Nanobody designs against a Shewanella isomerase

A methionine at the end of a helix marked this site on 5-carboxymethyl-2-hydroxymuconate Delta-isomerase from Shewanella. Around it lay a largely helical surface, rich in alanine and dotted with charged side chains. The binder was a 117-residue nanobody. All structures and binding outcomes described here were computed by a prediction model, not measured.

Target sequence: MPHVIIEYSQAVAQQVAEAELVKCAHQATEASGLFNPMAIKTRARAYEFFRLGAPEADDFVHITIRLLPGRTEEQKRALSQGVYDAIAAMVEASLSVEVLDLPLSYVKG

Starting nanobody: QVQLQESGGGLVQPGGSLRLSCAASGFTSSIRAERWYRQAPGEEREFVAFIMVRYDVTNYADSVKGRFTISRDNGKNTLYLQMNSLKPEDTAVYFCVATLLGGRKSWGQGTQVTVSS

Here is the predicted structure of the unmutated complex.
């Protein structure tokens, strides 16, 4: 744990290869210092169909970071900001990052 | 503020090589990513290559993959573009661009590259 989940409008791939987007988000999460690097899992999914409320925005990137409870609000804020800053330097898009504690249970192998 | 200055442009024969430099000065700790663009006479400005400062990420336009290499000396705050196997189609003014923390961009003035026999 954590799981880093990248959702993006398909045309973002014209700005940067998908593998590089995943690599950037992964490295930024690692740079937070909050996790065992071997525990970080990062994936991305393109959306073919979407609508944005802002008429000037053509594309979006939204990143969800799910983690085990126990980090402080300041740690979670620093994590989301660090990932935001890394991705914002890479792509031009409506960008958002959220950090969510798992609420009940988590099992891994 | 960040100021950028390109250098290393010039005239070169087809098949030749050239190395562009882009020196950054001012508040350089704010630089997060850098890019090269180029613009030929009468054409739109075209993306060439991208590098991140703090992460191991690069990207290239299809037209230059395998021939051009972007790199950065973080200690000198200097961006480079190594251009090999140059073609007449590579003739353009080359611009460096820095993306700063917060998303603002700073542009250099450009350096002319001419590939001609």

Numbering runs sequentially along each chain, without an antibody scheme. In the starting model, the binder's CDR2 spanned two target helices: Phe50 lay against Ala89 and Met90, Met52 against Cys24, Ala86 and Met90, and Val57 against Glu20 and Cys24. From CDR1, the binder's Arg35 hydrogen-bonded to the target's Met90 backbone, while CDR3 reached the target's Asp85, Ala89 and Glu92. Each trial modified the best design so far, called the reference.

The first trial carried R35K in CDR1 with Y55F and N59S in CDR2, and was predicted to bind about as well as the reference. The binder's Lys35 kept the hydrogen bond to the target's Met90 backbone. Phe55 retained the tyrosine's contacts with the target's Gln27, Ala28 and Ala86 and added Ala31, suggesting that the hydroxyl was dispensable. Ser59 exchanged a hydrogen bond to the target's Gln15 backbone for contact with Glu20, and the binder's Leu101 left the target's Asp85. The starting design remained the reference.

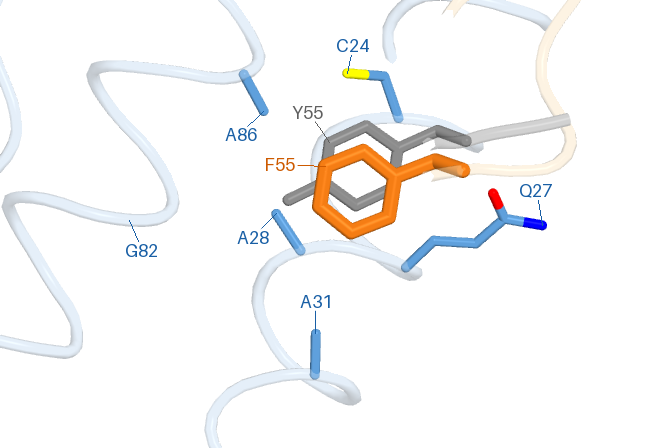
Y55F near target Gln27, Ala28, Ala31 and Ala86, with the old side chain gray, the new one orange and target residues blue. Only one of the repeated predictions is pictured each time, with dashes for its possible hydrogen bonds; a bond that most other predictions lack is treated as absent in the text.

After R35G and N59Y, the binder showed a loss in predicted affinity. It could not be placed reliably, so its contacts were unknown. Glycine had no side chain to bond with the target's Met90 backbone, and tyrosine was much bulkier than the asparagine beside the target's Gln15. Either could have been responsible, and neither was kept.

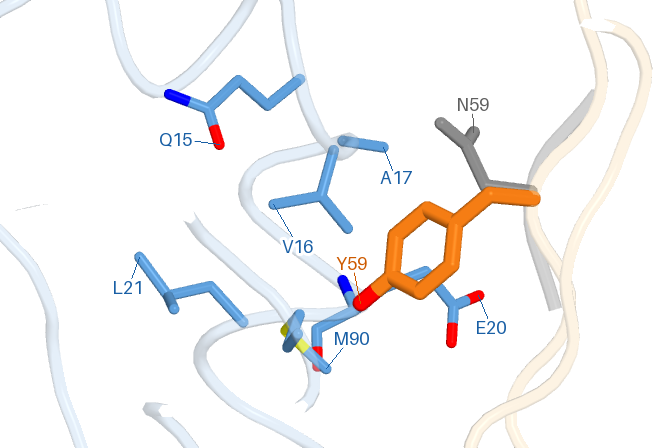
N59Y laid onto the earlier design's pose, near target Gln15, Val16, Ala17 and Glu20.

Modelling G103R in CDR3 suggested better binding. The glycine had made no lasting contact, whereas arginine lay against the target's Ala88 and hydrogen-bonded to the Ala93 backbone. Its reach probably let it anchor to the loop beyond the helix, outweighing the loss of the bond between the binder's Asn59 and the target's Gln15. This became the reference.

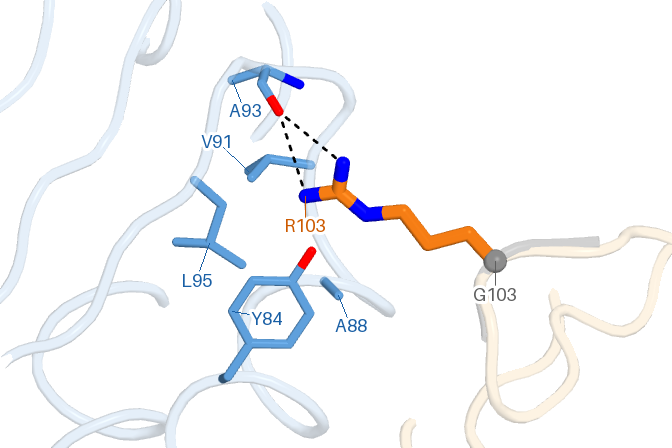
G103R near target Tyr84, Ala88, Val91 and Ala93.

The next trial combined A33S in CDR1 with Y55N and N59D, and the computed verdict was a severely impaired binder. No dependable complex emerged. In the reference, these positions had touched the target's Ala89, the patch around Ala28, and Val16, respectively. Losing the ring at 55 was a plausible cause, but the substitutions were not separated and all were dropped.

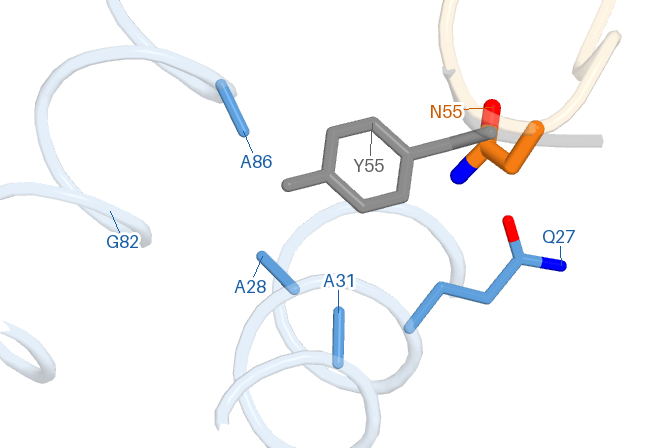
Y55N laid onto the earlier design's pose, near target Gln27, Ala28, Ala31 and Ala86.

Introduced together, R32I in CDR1, T58I in CDR2 and T99N in CDR3 boosted predicted binding. The binder's Ile32 settled against the target's Ala89, which the arginine had only grazed, while Ala33 lost that contact. Asn99 stayed against Ala89 as the threonine had, and position 58 still only brushed the target's Glu20. The binder's Arg103 also gained the target's Tyr84. A nonpolar side chain suited an alanine surface, but no single substitution could be credited. All three entered the reference.

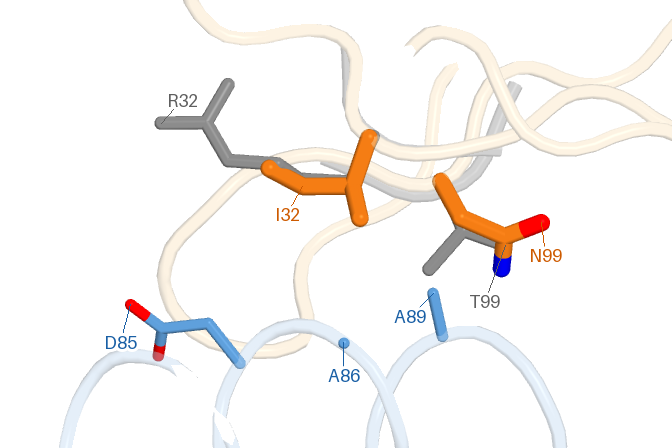
R32I and T99N near target Asp85, Ala86 and Ala89.

The predicted effect of L101E in CDR3 was unfavorable. Leucine had rested against the target's Asp85, but glutamate found no stable partner, perhaps because the like charges repelled. The binder's Ile32 picked up Asp85, while Arg103 lost a hydrogen bond it had been making to the target's Val91 backbone. Leucine stayed.

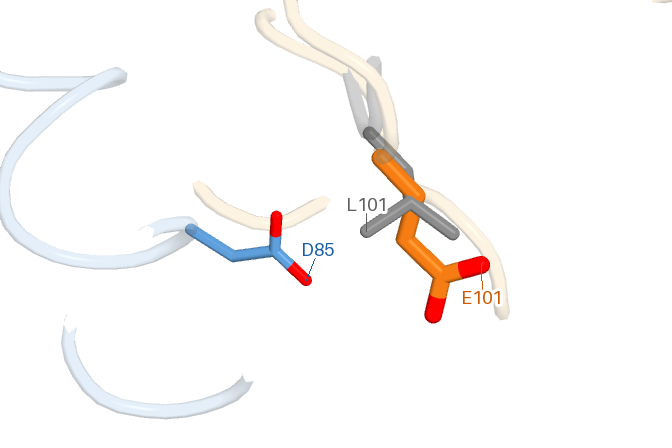
L101E near target Asp85.

The binder carrying R103K underperformed the reference in predicted binding. Lysine still lay against the target's Tyr84 and Ala88 and hydrogen-bonded to Tyr84, and the binder's Ile32 gained the target's Asp85. However, the bonds to the Val91 and Ala93 backbone disappeared. Positive charge alone was apparently insufficient, and arginine, whose broad guanidinium group can bridge backbone carbonyls, was retained.

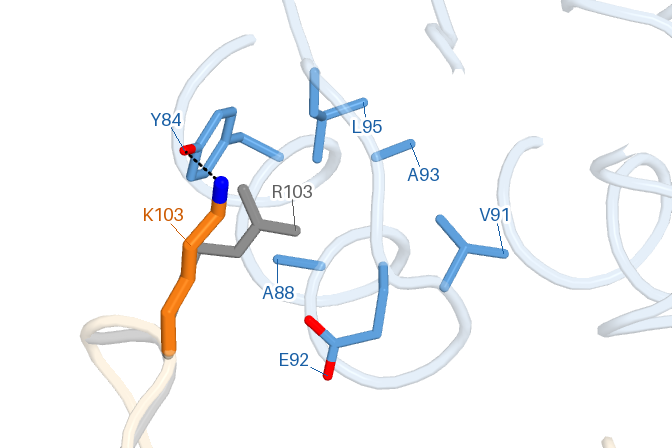
R103K near target Tyr84, Ala88, Val91 and Ala93.

After K105T in CDR3, computed affinity fell. The lysine had formed a salt bridge with the target's Glu92, and the short, neutral threonine made no lasting contact. With no other change in contacts, the missing ion pair was the likely explanation. Lysine was kept.

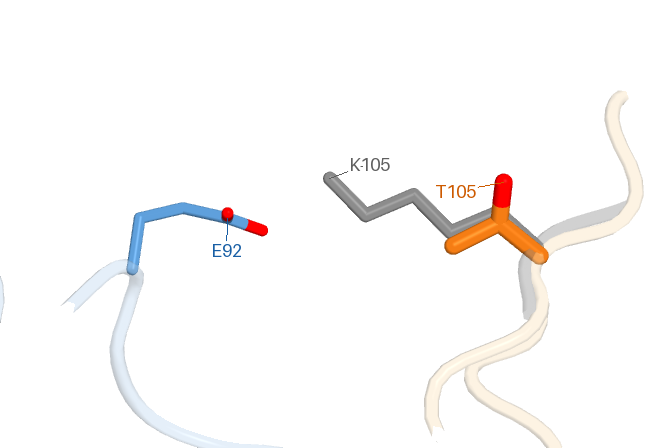
K105T near target Glu92.

Modelling M52I, Y55K and I58M together in CDR2 suggested far poorer binding. The model found no convincing arrangement for the complex. Branched isoleucine may have fitted badly where flexible methionine had lain among the target's Cys24, Ala86 and Met90, and lysine replaced a ring with a charge over an alanine-rich patch. Position 58 had been peripheral. The set was discarded.

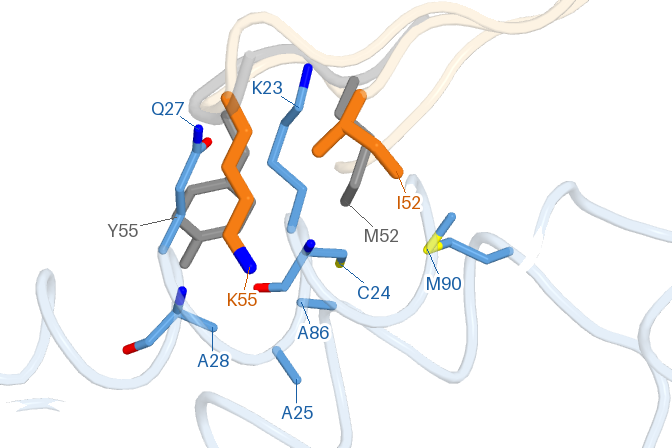
M52I and Y55K laid onto the earlier design's pose, near target Cys24, Gln27, Ala28, Ala86 and Met90.

For R103F, the computed verdict was a greatly weakened binder. Its placement was uncertain. Phenylalanine offered bulk for the target's Tyr84 and Ala88 but could not donate arginine's hydrogen bonds to the Val91 and Ala93 backbone. Alongside glycine and lysine, it suggested that this position needed both reach and the right donor geometry. The reference was unchanged.

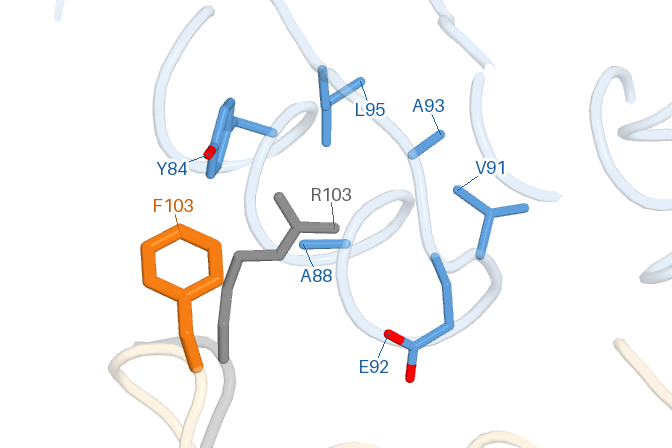
R103F near target Tyr84, Ala88, Val91 and Ala93.

Swapped into CDR2, D56H impaired predicted binding. Histidine preserved the backbone hydrogen bonding to the target's Lys23 and Gln27, so the contacts did not explain the result. Aspartate had formed a salt bridge with Lys23 in the starting model, and its charge may still have helped nearby. It was retained.

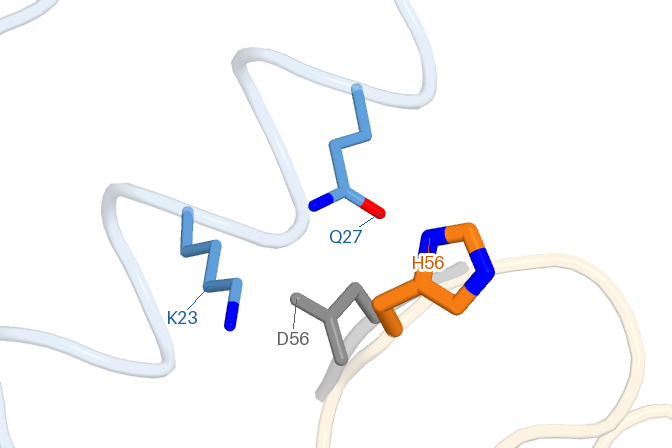
D56H near target Lys23 and Gln27.

The effect of L101F on modelled binding was unfavorable. Phenylalanine kept leucine's contact with the target's Asp85, which the binder's Ile32 also reached, but Arg103 lost the target's Tyr84. As with glutamate, replacing leucine coincided with a lost Arg103 contact, hinting that it helped position that arginine. Leucine again stayed.

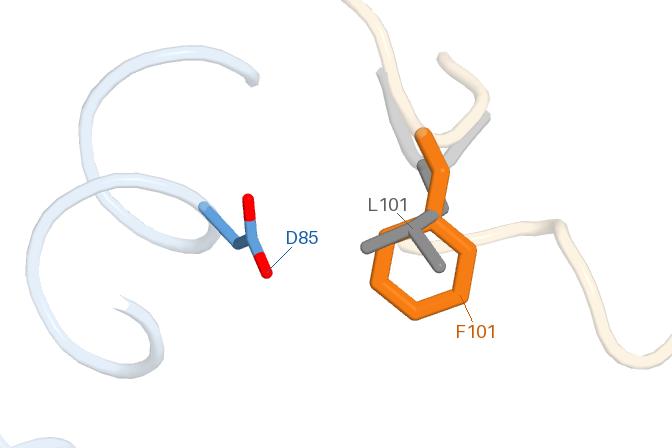
L101F near target Asp85.

The binder carrying R35F, D56L and N59Y fell far short of the reference in predicted binding. No trustworthy structure resulted. Phenylalanine could not reproduce Arg35's hydrogen bonds to the target's Ala89 and Met90 backbone, leucine removed the acid near the target's Lys23, and tyrosine added bulk where asparagine had skimmed the target's Gln15, Val16 and Ala17. Their individual costs were unknown, and none was adopted.

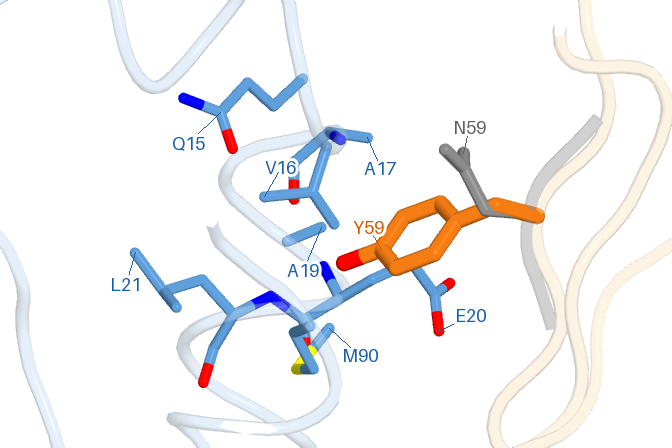
N59Y laid onto the earlier design's pose, near target Gln15, Val16, Ala17 and Glu20.

After F50T and Y55I in CDR2, the binder showed a large loss in predicted affinity. It had no well-defined position on the target. The binder's Phe50 had covered the target's Ala89 and Met90, and Tyr55 had covered Gln27, Ala28, Ala31 and Ala86. Smaller, branched side chains probably could not span these surfaces, though either loss might have dominated. Both rings stayed.

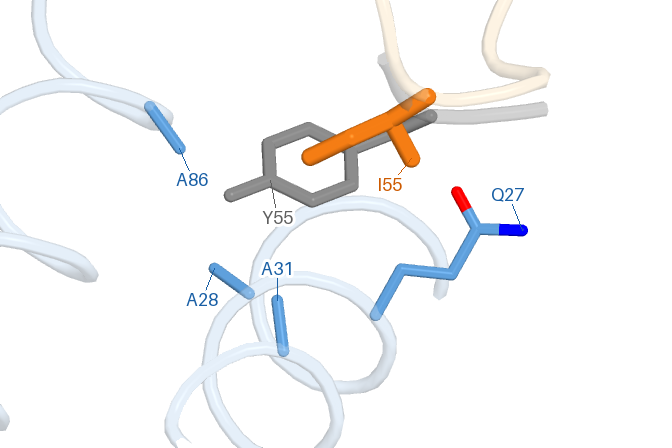
Y55I near target Gln27, Ala28, Ala31 and Ala86.

Modelling M52K with D56L suggested much poorer binding. The complex could not be modelled with confidence. Lysine would have put a charge into methionine's nonpolar seat among the target's Cys24, Ala86 and Met90, while leucine again removed the acid beside Lys23. Both were plausible liabilities, and the pair was dropped.

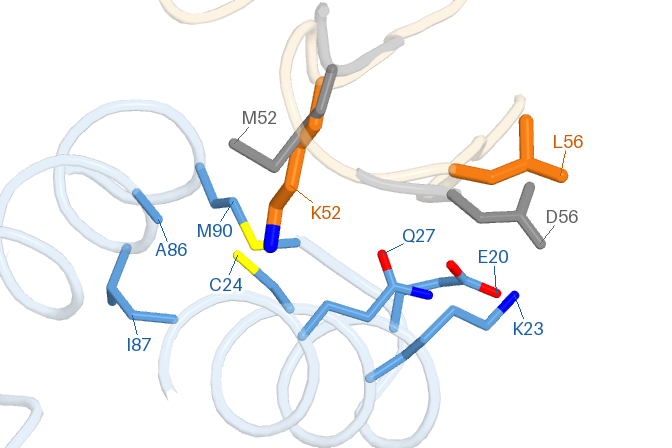
M52K and D56L laid onto the earlier design's pose, near target Lys23, Cys24, Gln27, Ala86 and Met90.

For R54D with N59D, both in CDR2, the computed verdict was an improved binder. The binder's Asp59 hydrogen-bonded to the target's Ala17 backbone, where asparagine had made only glancing contact. Position 54 had no persistent partner before or after, although its charge reversal could have acted indirectly, so the gain belonged to the pair. N59D had also been in the severely impaired variant with A33S and Y55N, which now pointed suspicion toward those companions. The pair entered the reference.

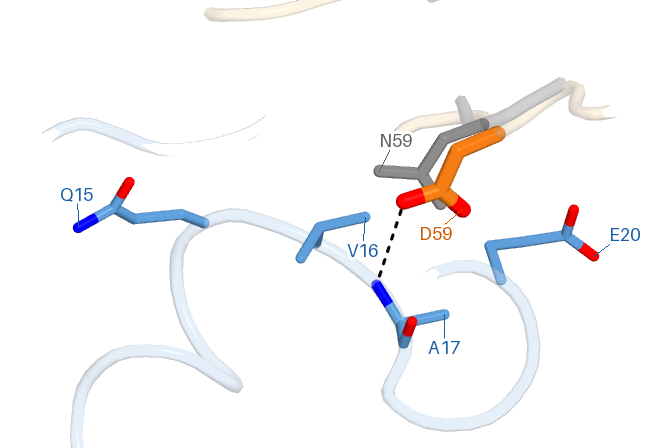
N59D near target Gln15, Val16, Ala17 and Glu20.

Introduced together in CDR2, V57K and D59Y sharply reduced predicted binding. The binder's placement was unresolved. Valine had nestled against the target's Glu20, Lys23 and Cys24, where a long, charged lysine may have fitted poorly, and tyrosine removed the carboxylate that faced the Ala17 backbone. Neither was kept.

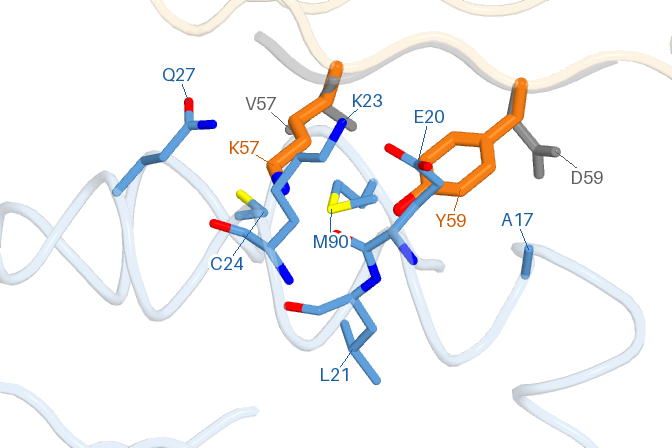
V57K and D59Y laid onto the earlier design's pose, near target Ala17, Glu20, Lys23 and Cys24.

The best design overall carried R32I, R54D, T58I, N59D, T99N and G103R. It was predicted to bind far better than the starting nanobody, through a confidently modelled interface in which the binder's Ile58 also made a backbone hydrogen bond to the target's Glu20.

Final nanobody: QVQLQESGGGLVQPGGSLRLSCAASGFTSSIIAERWYRQAPGEEREFVAFIMVDYDVIDYADSVKGRFTISRDNGKNTLYLQMNSLKPEDTAVYFCVANLLGRRKSWGQGTQVTVSS

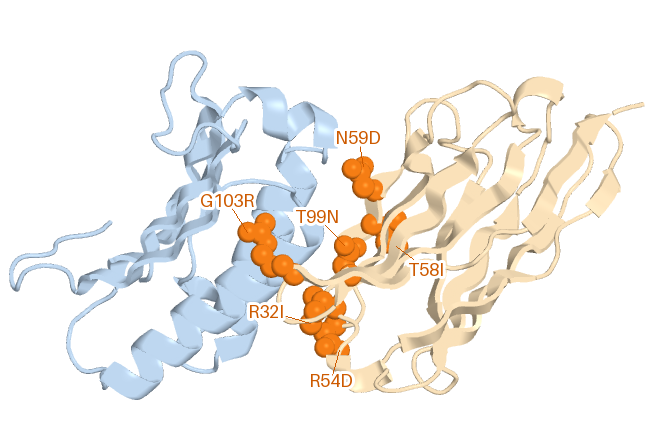
The final complex, with the target pale blue, the binder pale orange and side chains that differ from the start as orange spheres.

The predictions favored nonpolar cover for the target's Cys24, Ala28, Ala86, Ala89 and Met90, supplied by the binder's Ile32, Phe50, Met52, Val57 and an aromatic ring at 55. They also favored hydrogen bonds to the target's backbone, from arginine or possibly lysine at 35, Asp59 and especially Arg103. The clearest preferences, tested singly, were for the binder's Arg103 near the target's Val91 and Ala93, Lys105 opposite Glu92, Leu101 against Asp85 and Asp56 beside Lys23. Evidence for the rest came from combined substitutions, but it argued against removing the rings at 50 and 55, placing lysine at 52, 55 or 57, stripping the hydrogen-bond donor from 35, or putting tyrosine at 59.